# Mutating a nanobody against a ParE-like toxin domain

A phenylalanine, set in a loop between a proline and a histidine, is the landmark of our site on a ParE-like toxin domain-containing protein from Acidobacteriota. The binder is a nanobody (VHH).

Target sequence: MNRLRSFLTPGFRKLYGELPEHVQRQADEKYRLFRENPFHPPLEFQTKGKVWTVAIGRSYRAIARRIDDELHWVWTGSHEAYNSILKRFK

Starting nanobody: QVQLQESGGGLVQAGGSLRLSCAASAAGLTINLLGWYRQAPGKERAAAAAAWIDGATWAADSVKGRFTISRDNAKNTVYLQMNSLKPEDTAVYYCAAKLLLRSGKVYWGQGTQVTVSS

Backbone model:
């Protein structure tokens, strides 16, 4: 069985809780769609080196570090902060 | 241009096996997600299995444990090993791709027929 598993780190949970409520709902919906079908057209998963990223709406992002067949979600926040934060998780 | 060419379909008895292949060409572009949909008679296309360029895989619950996807990045080719086939697996199987950094669009092959007789 080669299915990816997702884990939410404590740091991610804290940052998720600081998102606007409507962004939290968008993140929850994207996660549900990912579980259902990773080809789903609204899903914009990208890989950049050792990390996975996904857009949440137009203005927010989340970052996971891939370790073997596990995705450890480590960060979420505004698109403005994203590029500098991405380098830290490589 | 993205081009996807499926092969390996055919007629097989229930309990049997088939292996599908999809060779992709993308002319200097990188294919992030490469995998398979299927469309049974009278039904909509449904995703069956997928492989990301970094080696991660996904499979729908309906085929989990029976279908295994693998990917050879050097050949831009994905394989679907289908074991313990059931008549319900009868469908046209379509290769599908999403490009790296070119979100949203799914590219489709022409499809290969798999027929499982009881």
């Amino acid at each position: 069985m080669n299915r990816l598993r997702s884990f939410l780190t404590p740091g991610f949970r804290k940052l998720y809780g600081e998102l606007p409520e409507h962004v939290q709902r968008q993140a929850d919906e994207k996660y549900r769609l990912f579980r259902e079908n990773p080809f789903h057209p609204p899903l914009e998963f990208q890989t950049k080196g050792k990390v996975w990223t996904v857009a949440i709406g137009r203005s927010y992002r989340a970052i996971a570090r891939r370790i073997d067949d596990e995705l450890h979600w480590v960060w979420t926040g505004s698109h403005e902060a994203y590029n500098s934060i991405l380098k830290r998780f490589k | 241009q993205v081009q996807l060419q499926e092969s390996g379909g055919g007629l097989v008895q229930a309990g049997g096996s088939l292996r599908l292949s999809c060779a992709a060409s993308a002319a200097g572009l990188t294919i992030n997600l490469l995998g398979w949909y299927r469309q049974a008679p009278g039904k909509e296309r449904a995703a069956a299995a997928a492989a990301w360029i970094d080696g991660a895989t996904w499979a729908a619950d309906s085929v989990k444990g029976r279908f295994t996807i693998s990917r050879d990045n050097a050949k831009n080719t994905v394989y679907l090993q289908m074991n313990s086939l059931k008549p319900e697996d009868t469908a046209v199987y379509y290769c599908a791709a999403k490009l790296l950094l070119r979100s949203g669009k799914v590219y489709w092959g022409q499809g290969t027929q798999v027929t499982v007789s009881s």

Every structure and verdict here comes from computation, not from measurement. Each step applies script-chosen mutations to the reference, meaning the best design so far, which is initially the starting nanobody. Residues are numbered sequentially along each chain, without an antibody numbering scheme.

## Step 1: p.Asp54Glu, p.Ala56Thr and p.Leu101Phe

The predicted affinity of the variant with p.Asp54Glu, p.Ala56Thr and p.Leu101Phe comes out behind the reference. The mutations enlarge two CDR2 side chains and put a ring in CDR3. Neither design can be placed reliably on the target, so contacts cannot explain the difference.

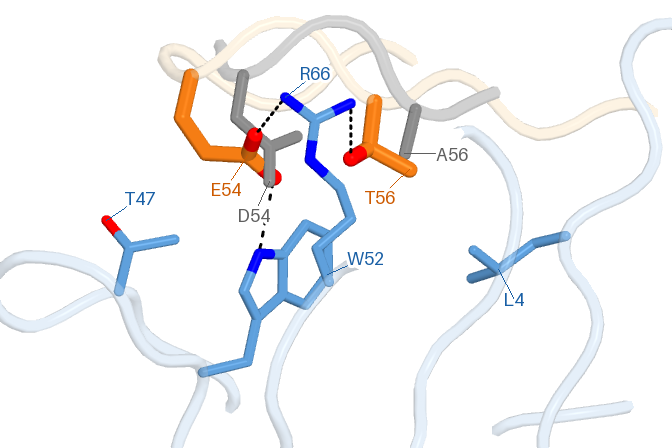
Binder p.Asp54Glu and p.Ala56Thr with target Leu4, Thr47, Trp52 and Arg66; close-ups show old side chains in gray, new ones in orange and target residues in blue. Dashes in these pictures mark polar contacts in a single prediction; the text counts only contacts that most of the models share.

## Step 2: p.Leu33Phe, p.Gly55Arg and p.Thr57Ile

The mutant combining p.Leu33Phe, p.Gly55Arg and p.Thr57Ile looks like a setback in the prediction. All three add bulk, the first in CDR1 and the others in CDR2, and the binding geometry remains uncertain.

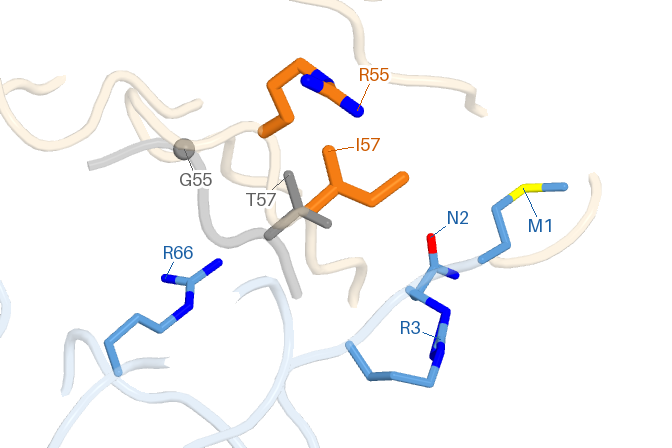
Binder p.Thr57Ile and p.Gly55Arg with target Met1, Asn2, Arg3 and Arg66.

## Step 3: p.Trp58Glu

If p.Trp58Glu is made, the nanobody is expected to bind worse. A large CDR2 aromatic becomes an acid, which may remove useful packing surface, but there is no dependable complex to check this against.

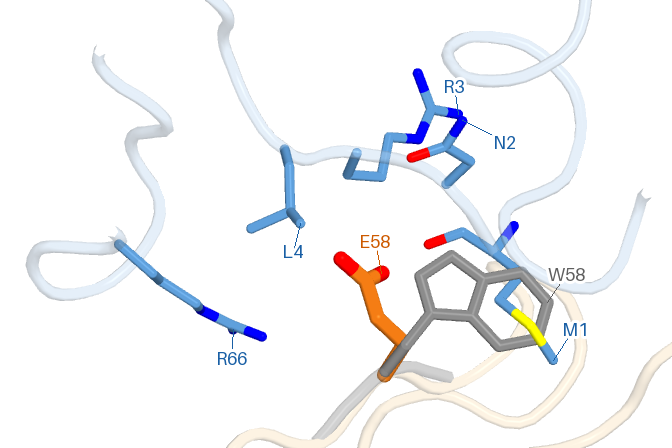
Binder p.Trp58Glu with target Met1 to Leu4 and Arg66, the old binder overlaid on the new pose.

## Step 4: p.Leu33Asn

For the p.Leu33Asn variant, the computed strength of binding shrinks. This CDR1 side chain turns polar at roughly constant size. That suggests a preference for hydrophobicity, although neither design has trustworthy contacts.

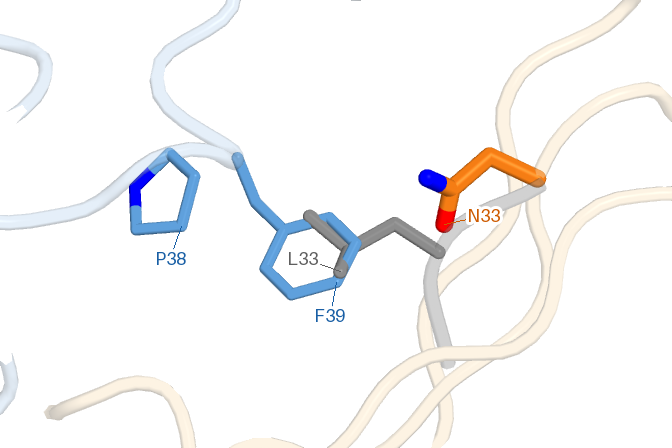
Binder p.Leu33Asn with target Pro38 and Phe39.

## Step 5: p.Leu34Tyr

The prediction for p.Leu34Tyr is a binder likely looser than the reference. A bulkier phenol replaces the next CDR1 leucine. With the docking still unsettled, the cause is unknown.

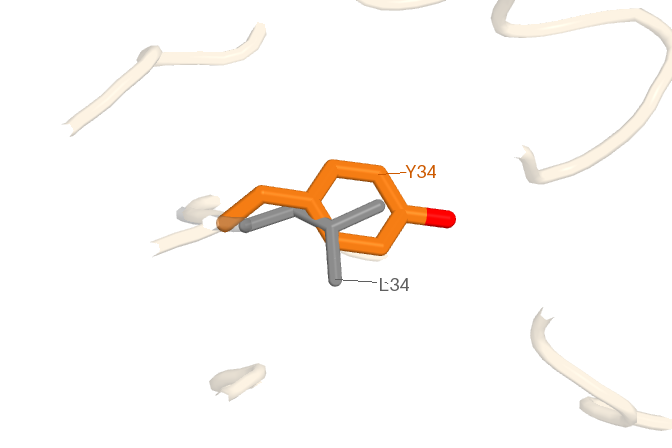
Binder p.Leu34Tyr, the old binder overlaid on the new pose, with no target residue near enough to draw.

## Step 6: p.Ala56Glu

Comparing p.Ala56Glu with the reference, the predicted advantage goes to the reference. The mutation adds length and negative charge to CDR2 without producing a credible binding mode. The starting nanobody remains the reference.

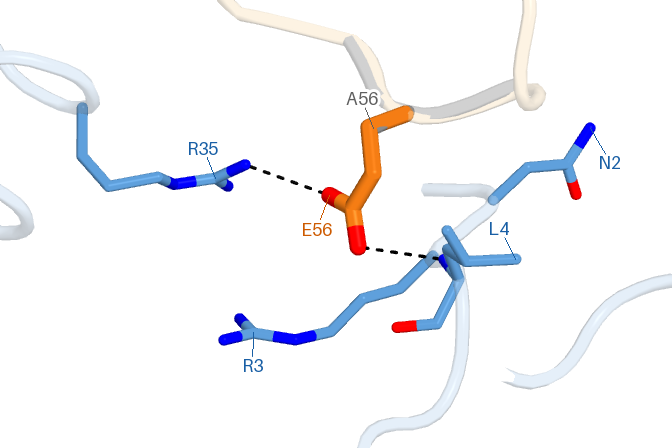
Binder p.Ala56Glu with target Asn2, Arg3, Leu4 and Arg35, the old binder overlaid on the new pose.

## Step 7: p.Ala56Gly, p.Leu101Val and p.Lys105Arg

With p.Ala56Gly, p.Leu101Val and p.Lys105Arg, modelled affinity comes out ahead of the reference, and the nanobody now takes a well-defined position. In CDR2, Gly56 grazes target Leu4 and Arg66. In CDR3, Val101 brushes target Phe45 and Gln46, while Arg105 makes no lasting contact.

Such light contacts suggest that smaller side chains let the surfaces meet, though no single mutation can be credited. All three carry forward.

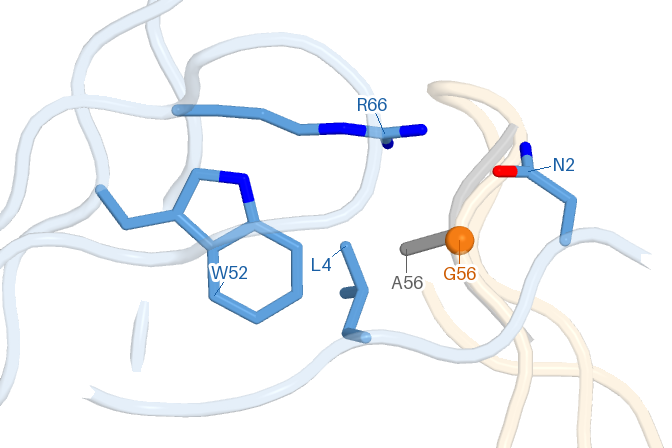
Binder p.Ala56Gly with target Asn2, Leu4, Trp52 and Arg66.

## Step 8: p.Asp54Tyr and p.Leu100Asn

The mutant with p.Asp54Tyr and p.Leu100Asn looks, frankly, like a large predicted improvement. In CDR2, the old Asp54 packs against target Trp52 and Arg66, with a hydrogen bond to the former and a salt bridge to the latter. Tyr54 trades these for packing on target Thr47, keeping a backbone hydrogen bond to target Arg66.

In CDR3, Leu100 only skims target Gln46 and Thr47. Asn100 rests against both and hydrogen-bonds to the threonine's backbone and side chain, so an amide plausibly suits this polar stretch of strand. Elsewhere, binder Gly55 gains a backbone hydrogen bond to target Arg66, binder Lys98 bonds to the backbone of target Pro38, and binder Val106 meets target Phe39. The two mutations share the credit, and both join the reference.

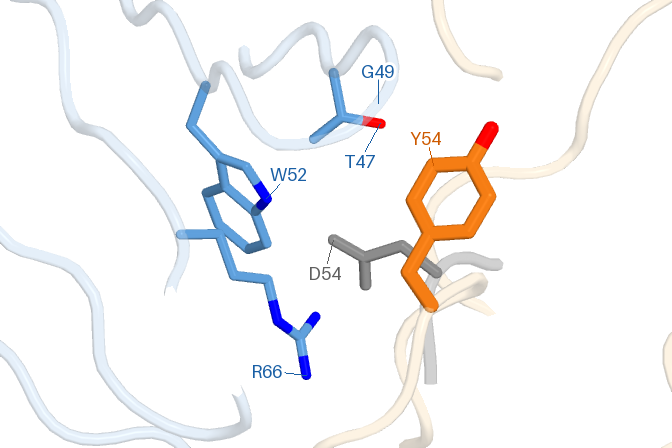
Binder p.Asp54Tyr with target Thr47, Gly49, Trp52 and Arg66.

## Step 9: p.Gly104Ile

If p.Gly104Ile is made, the nanobody is predicted to bind far worse. Gly104 in CDR3 lightly touches target Phe39, Pro41, Leu43 and Glu44. Isoleucine packs against target Pro41 and Glu44, but binder Lys98 loses its hydrogen bond to the backbone of target Pro38. Glycine's small size or backbone freedom may be what lets CDR3 settle against this loop.

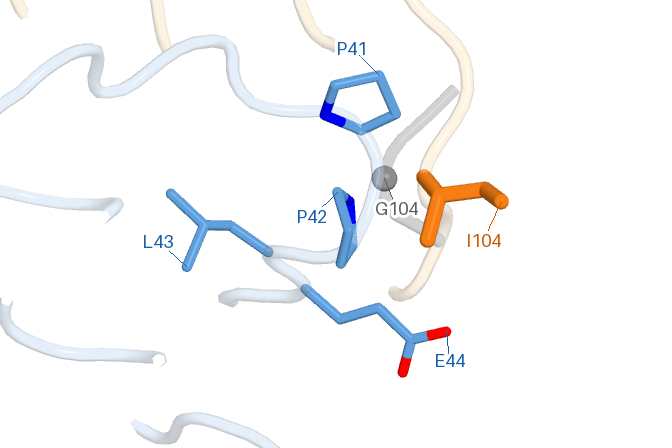
Binder p.Gly104Ile with target Pro41, Pro42, Leu43 and Glu44.

## Step 10: p.Leu34Phe, p.Tyr54Phe and p.Gly104Lys

For the variant with p.Leu34Phe, p.Tyr54Phe and p.Gly104Lys, predicted binding strength shrinks sharply. In the reference, binder Leu34 and Gly104 graze target Phe39, and binder Tyr54 lies against target Thr47. The variant has no reliable placement. Losing the glycine is a reasonable suspect after step 9, so we cannot conclude that the tyrosine's hydroxyl matters.

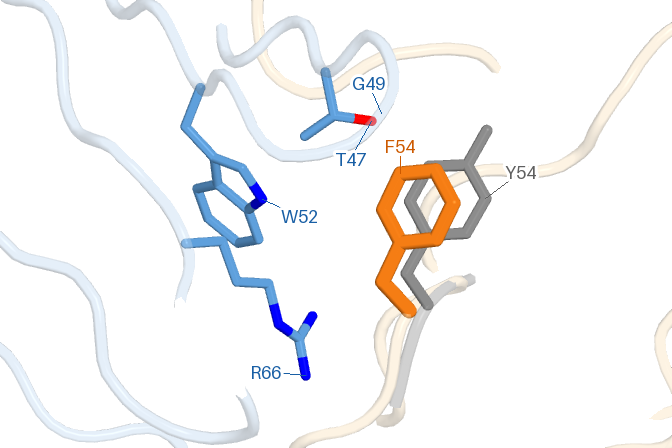
Binder p.Tyr54Phe with target Thr47, Gly49, Trp52 and Arg66, the variant overlaid on the earlier pose.

## Step 11: p.Trp52Ile

The computed verdict on p.Trp52Ile is a binder likely much looser than the reference. The binder's Trp52, in CDR2, nestles among target Leu4, Phe34, Pro38, Phe45 and the target's own Trp52. With isoleucine, the complex becomes uncertain. Hydrophobicity alone seems insufficient, perhaps because a short branched chain cannot span this broad, aromatic-rich patch.

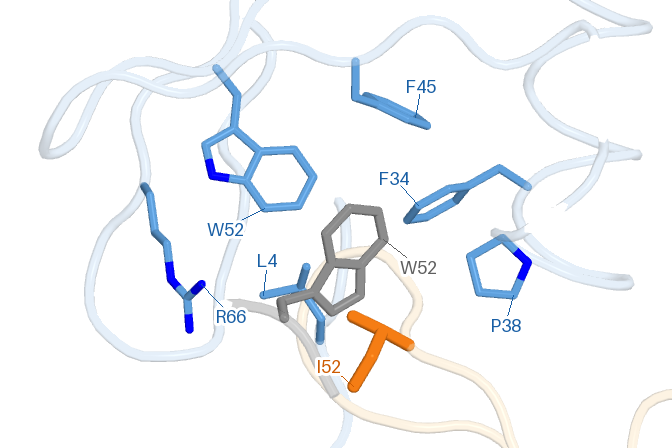
Binder p.Trp52Ile with target Leu4, Phe34, Pro38, Phe45 and Trp52, the variant overlaid on the earlier pose.

## Step 12: p.Trp52His

Between p.Trp52His and the reference, predicted binding favors the reference by a wide margin. Histidine keeps a flat ring but is smaller and more polar, and again no convincing complex emerges. Together, the two substitutions suggest that the patch needs the indole's large nonpolar face.

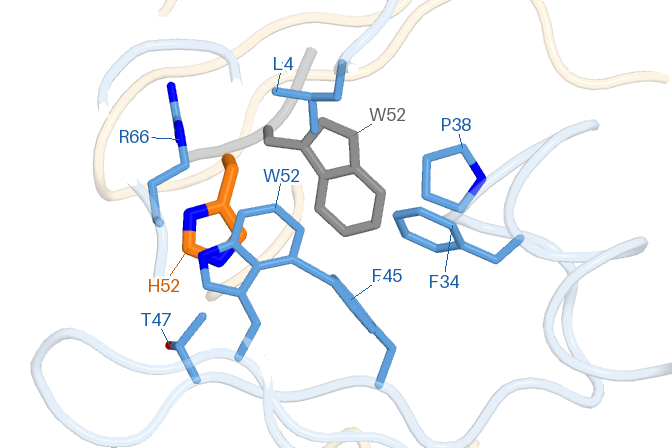
Binder p.Trp52His with target Leu4, Phe34, Pro38, Phe45, Thr47, Trp52 and Arg66.

## Step 13: p.Gly55Thr and p.Gly104Leu

The expected affinity of the variant with p.Gly55Thr and p.Gly104Leu comes out far behind. In the reference, binder Gly55 bonds through its backbone to target Arg66, and binder Gly104 skirts the target's Phe39 loop. Replacing both leaves the docking unresolved. Crowding or reduced flexibility could be responsible, but the effect of position 55 is not isolated.

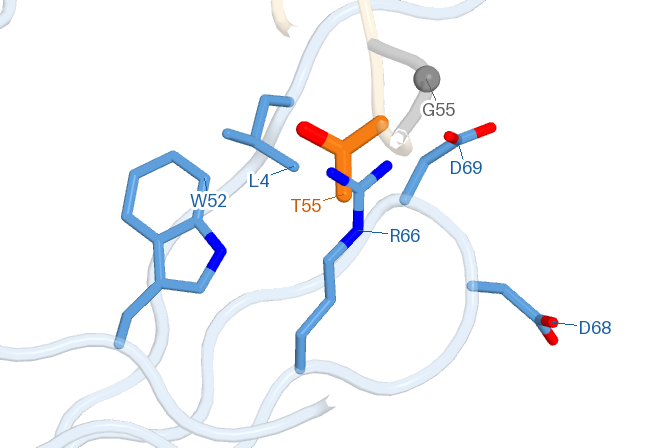
Binder p.Gly55Thr with target Leu4, Trp52, Arg66, Asp68 and Asp69, the variant overlaid on the earlier pose.

## Step 14: p.Leu99Ile

The p.Leu99Ile mutant looks like an improvement in the model. Leu99 in CDR3 just reaches target Phe45, and Ile99 has no consistent target contact, so contacts do not explain the gain. Branching nearer the backbone might steady the loop. This variant becomes the reference.

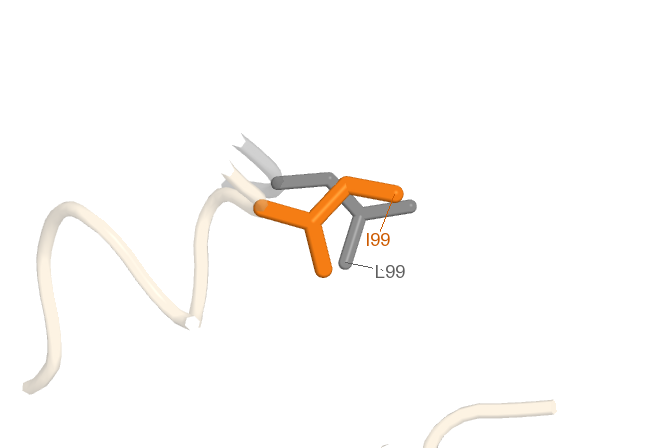
Binder p.Leu99Ile, with no target residue near enough to draw.

## Step 15: p.Leu33Phe and p.Val101Ile

If p.Leu33Phe and p.Val101Ile are made, the nanobody is expected to bind much worse. Binder Leu33 packs against target Pro38 and Phe39, and Phe33 extends to target Leu4 and Trp52 as well. Meanwhile, binder Trp52 leaves target Phe34, Pro38 and Phe45 for target Arg66, Asp69 and Leu71.

The new ring may be pushing the tryptophan off its patch. Binder Ile101 brushes target Phe45 and Gln46 just as valine does, although it could also contribute.

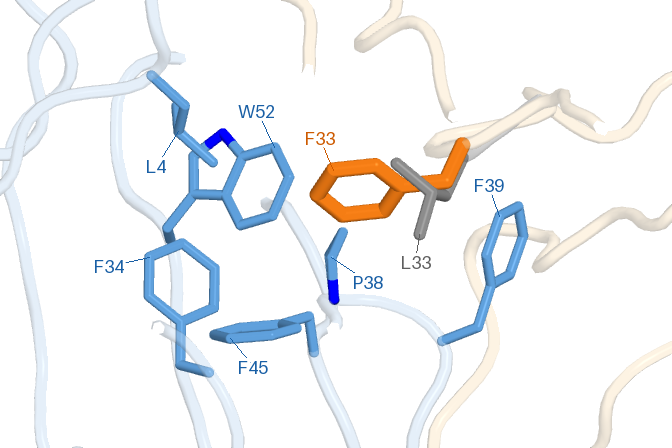
Binder p.Leu33Phe with target Leu4, Phe34, Pro38, Phe39, Phe45 and Trp52.

## Step 16: p.Leu33Lys

For the p.Leu33Lys variant, modelled binding strength drops steeply. Leucine offers target Pro38 and Phe39 a nonpolar partner, whereas the lysine variant finds no dependable position. Burying a charge against those rings is probably costly, consistent with the result for polar asparagine in step 4.

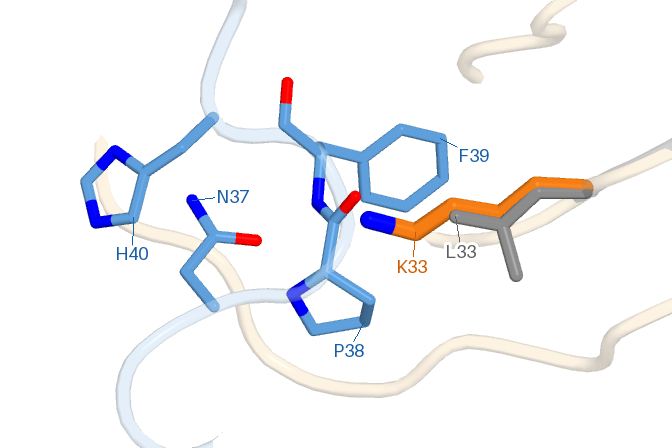
Binder p.Leu33Lys with target Asn37 to His40, the variant overlaid on the earlier pose.

## Step 17: p.Asn32Ser, p.Leu33Ile and p.Ala50Glu

For p.Asn32Ser, p.Leu33Ile and p.Ala50Glu together, the prediction is a binder likely far looser than the reference. Before mutation, binder Asn32 in CDR1 hydrogen-bonds to target Thr47, while binder Leu33 and CDR2's Ala50 both sit against target Phe39. Afterward, the arrangement is uncertain. A shortened polar side chain, altered branching or an acid beside the ring could each be the cause.

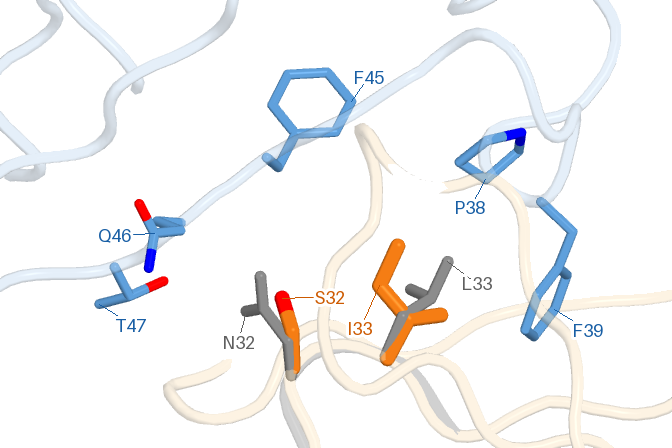
Binder p.Asn32Ser and p.Leu33Ile with target Pro38, Phe39 and Phe45 to Thr47, the variant overlaid on the earlier pose.

## Step 18: p.Arg102Gly and p.Gly104Arg

Setting p.Arg102Gly with p.Gly104Arg against the reference, the predicted advantage stays with the reference. Arg102 in CDR3 hydrogen-bonds to target Gln46 and packs against it and target Arg61, despite the nearby positive charges of target Lys48 and Arg61. Gly102 instead makes a backbone-to-backbone hydrogen bond with target Phe45. Binder Arg104 replaces glycine's light touch with packing on target Pro41, Pro42 and Glu44, plus a salt bridge to that glutamate.

Binder Lys98 gains a hydrogen bond to the target backbone at Pro41 but loses that at Phe39. Binder Asn32 also loses its bond to target Thr47, and the side chain of binder Thr57 its bond to the backbone of target Asn2. These losses appear to outweigh the better charge pairing.

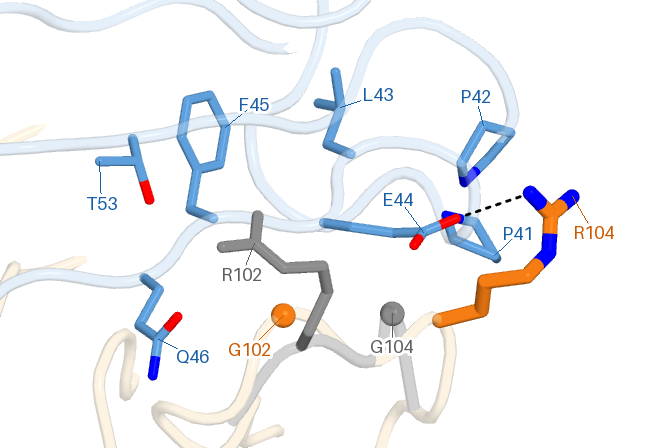
Binder p.Arg102Gly and p.Gly104Arg with target Pro41 to Phe45, Gln46 and Thr53.

## Step 19: p.Gly35Ile, p.Tyr54Gly and p.Thr57Lys

With p.Gly35Ile, p.Tyr54Gly and p.Thr57Lys, computed affinity comes out far behind the reference. There, Gly35 in CDR1 grazes target Phe39 and binder Tyr54 leans on target Thr47. Binder Thr57 packs against target Met1 and pairs its backbone with target Asn2 and Leu4. The variant cannot be positioned with confidence. Crowding the target's Phe39, losing the tyrosine ring and disturbing the backbone pairing are all possible causes.

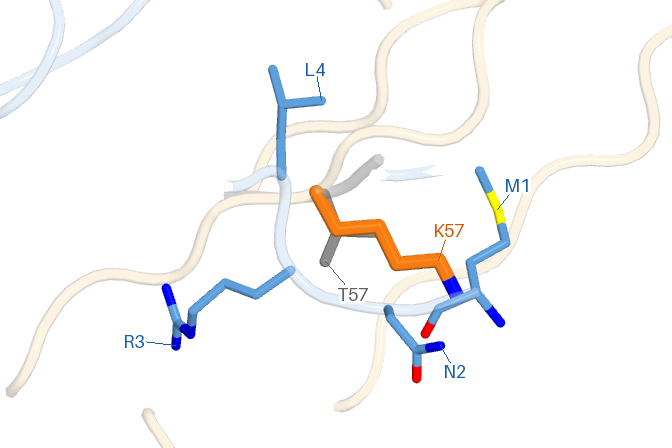
Binder p.Thr57Lys with target Met1 to Leu4, the variant overlaid on the earlier pose.

## The resulting design

The best design overall is the reference from step 14, carrying p.Asp54Tyr, p.Ala56Gly, p.Leu99Ile, p.Leu100Asn, p.Leu101Val and p.Lys105Arg. It ranks far above the start, and its interface is predicted with confidence.

Final sequence: QVQLQESGGGLVQAGGSLRLSCAASAAGLTINLLGWYRQAPGKERAAAAAAWIYGGTWAADSVKGRFTISRDNAKNTVYLQMNSLKPEDTAVYYCAAKINVRSGRVYWGQGTQVTVSS

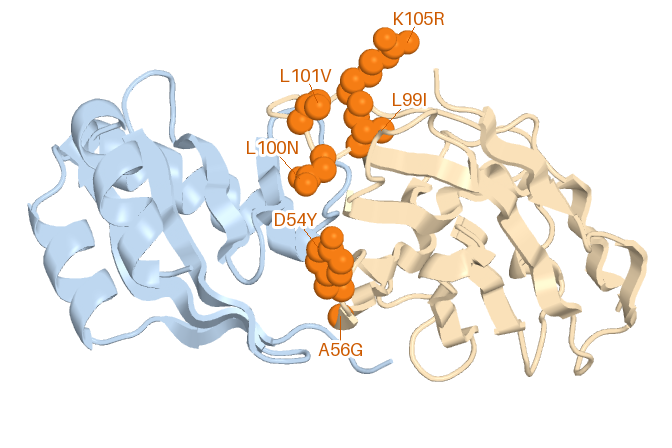
The final complex, with the target pale blue, the binder pale orange and side chains that differ from the start as orange spheres.

## What this target wants from a binder

The predictions favor a large aromatic at binder position 52, where tryptophan covers the hydrophobic patch around target Phe34 and Phe45. They also favor a close fit around target Phe39, supplied by binder Leu33, Tyr37, Ala50, Ala96, Lys98 and Val106. Of these, only position 33 is tested alone, and a medium-sized nonpolar leucine fares best.

Polar contacts complete the modelled interface. Binder Lys98 bonds to the backbone of the target's Phe39 loop, binder Thr57 pairs with the target's N-terminus, and the binder backbone at 54 and 55 holds target Arg66. Around target Thr47, the favored combination is a ring at binder position 54 with amides at 32 and 100. Glycine is preferred at binder position 104 and isoleucine at 99, while Gly56, Val101 and Arg105 have support only as a group.

The predictions argue against shrinking binder Trp52, making position 33 polar or charged, and adding bulk at 104 or, less certainly, at 33. They also disfavor new packing or a new salt bridge that comes at the expense of the existing hydrogen bonds or the tryptophan's place on its patch.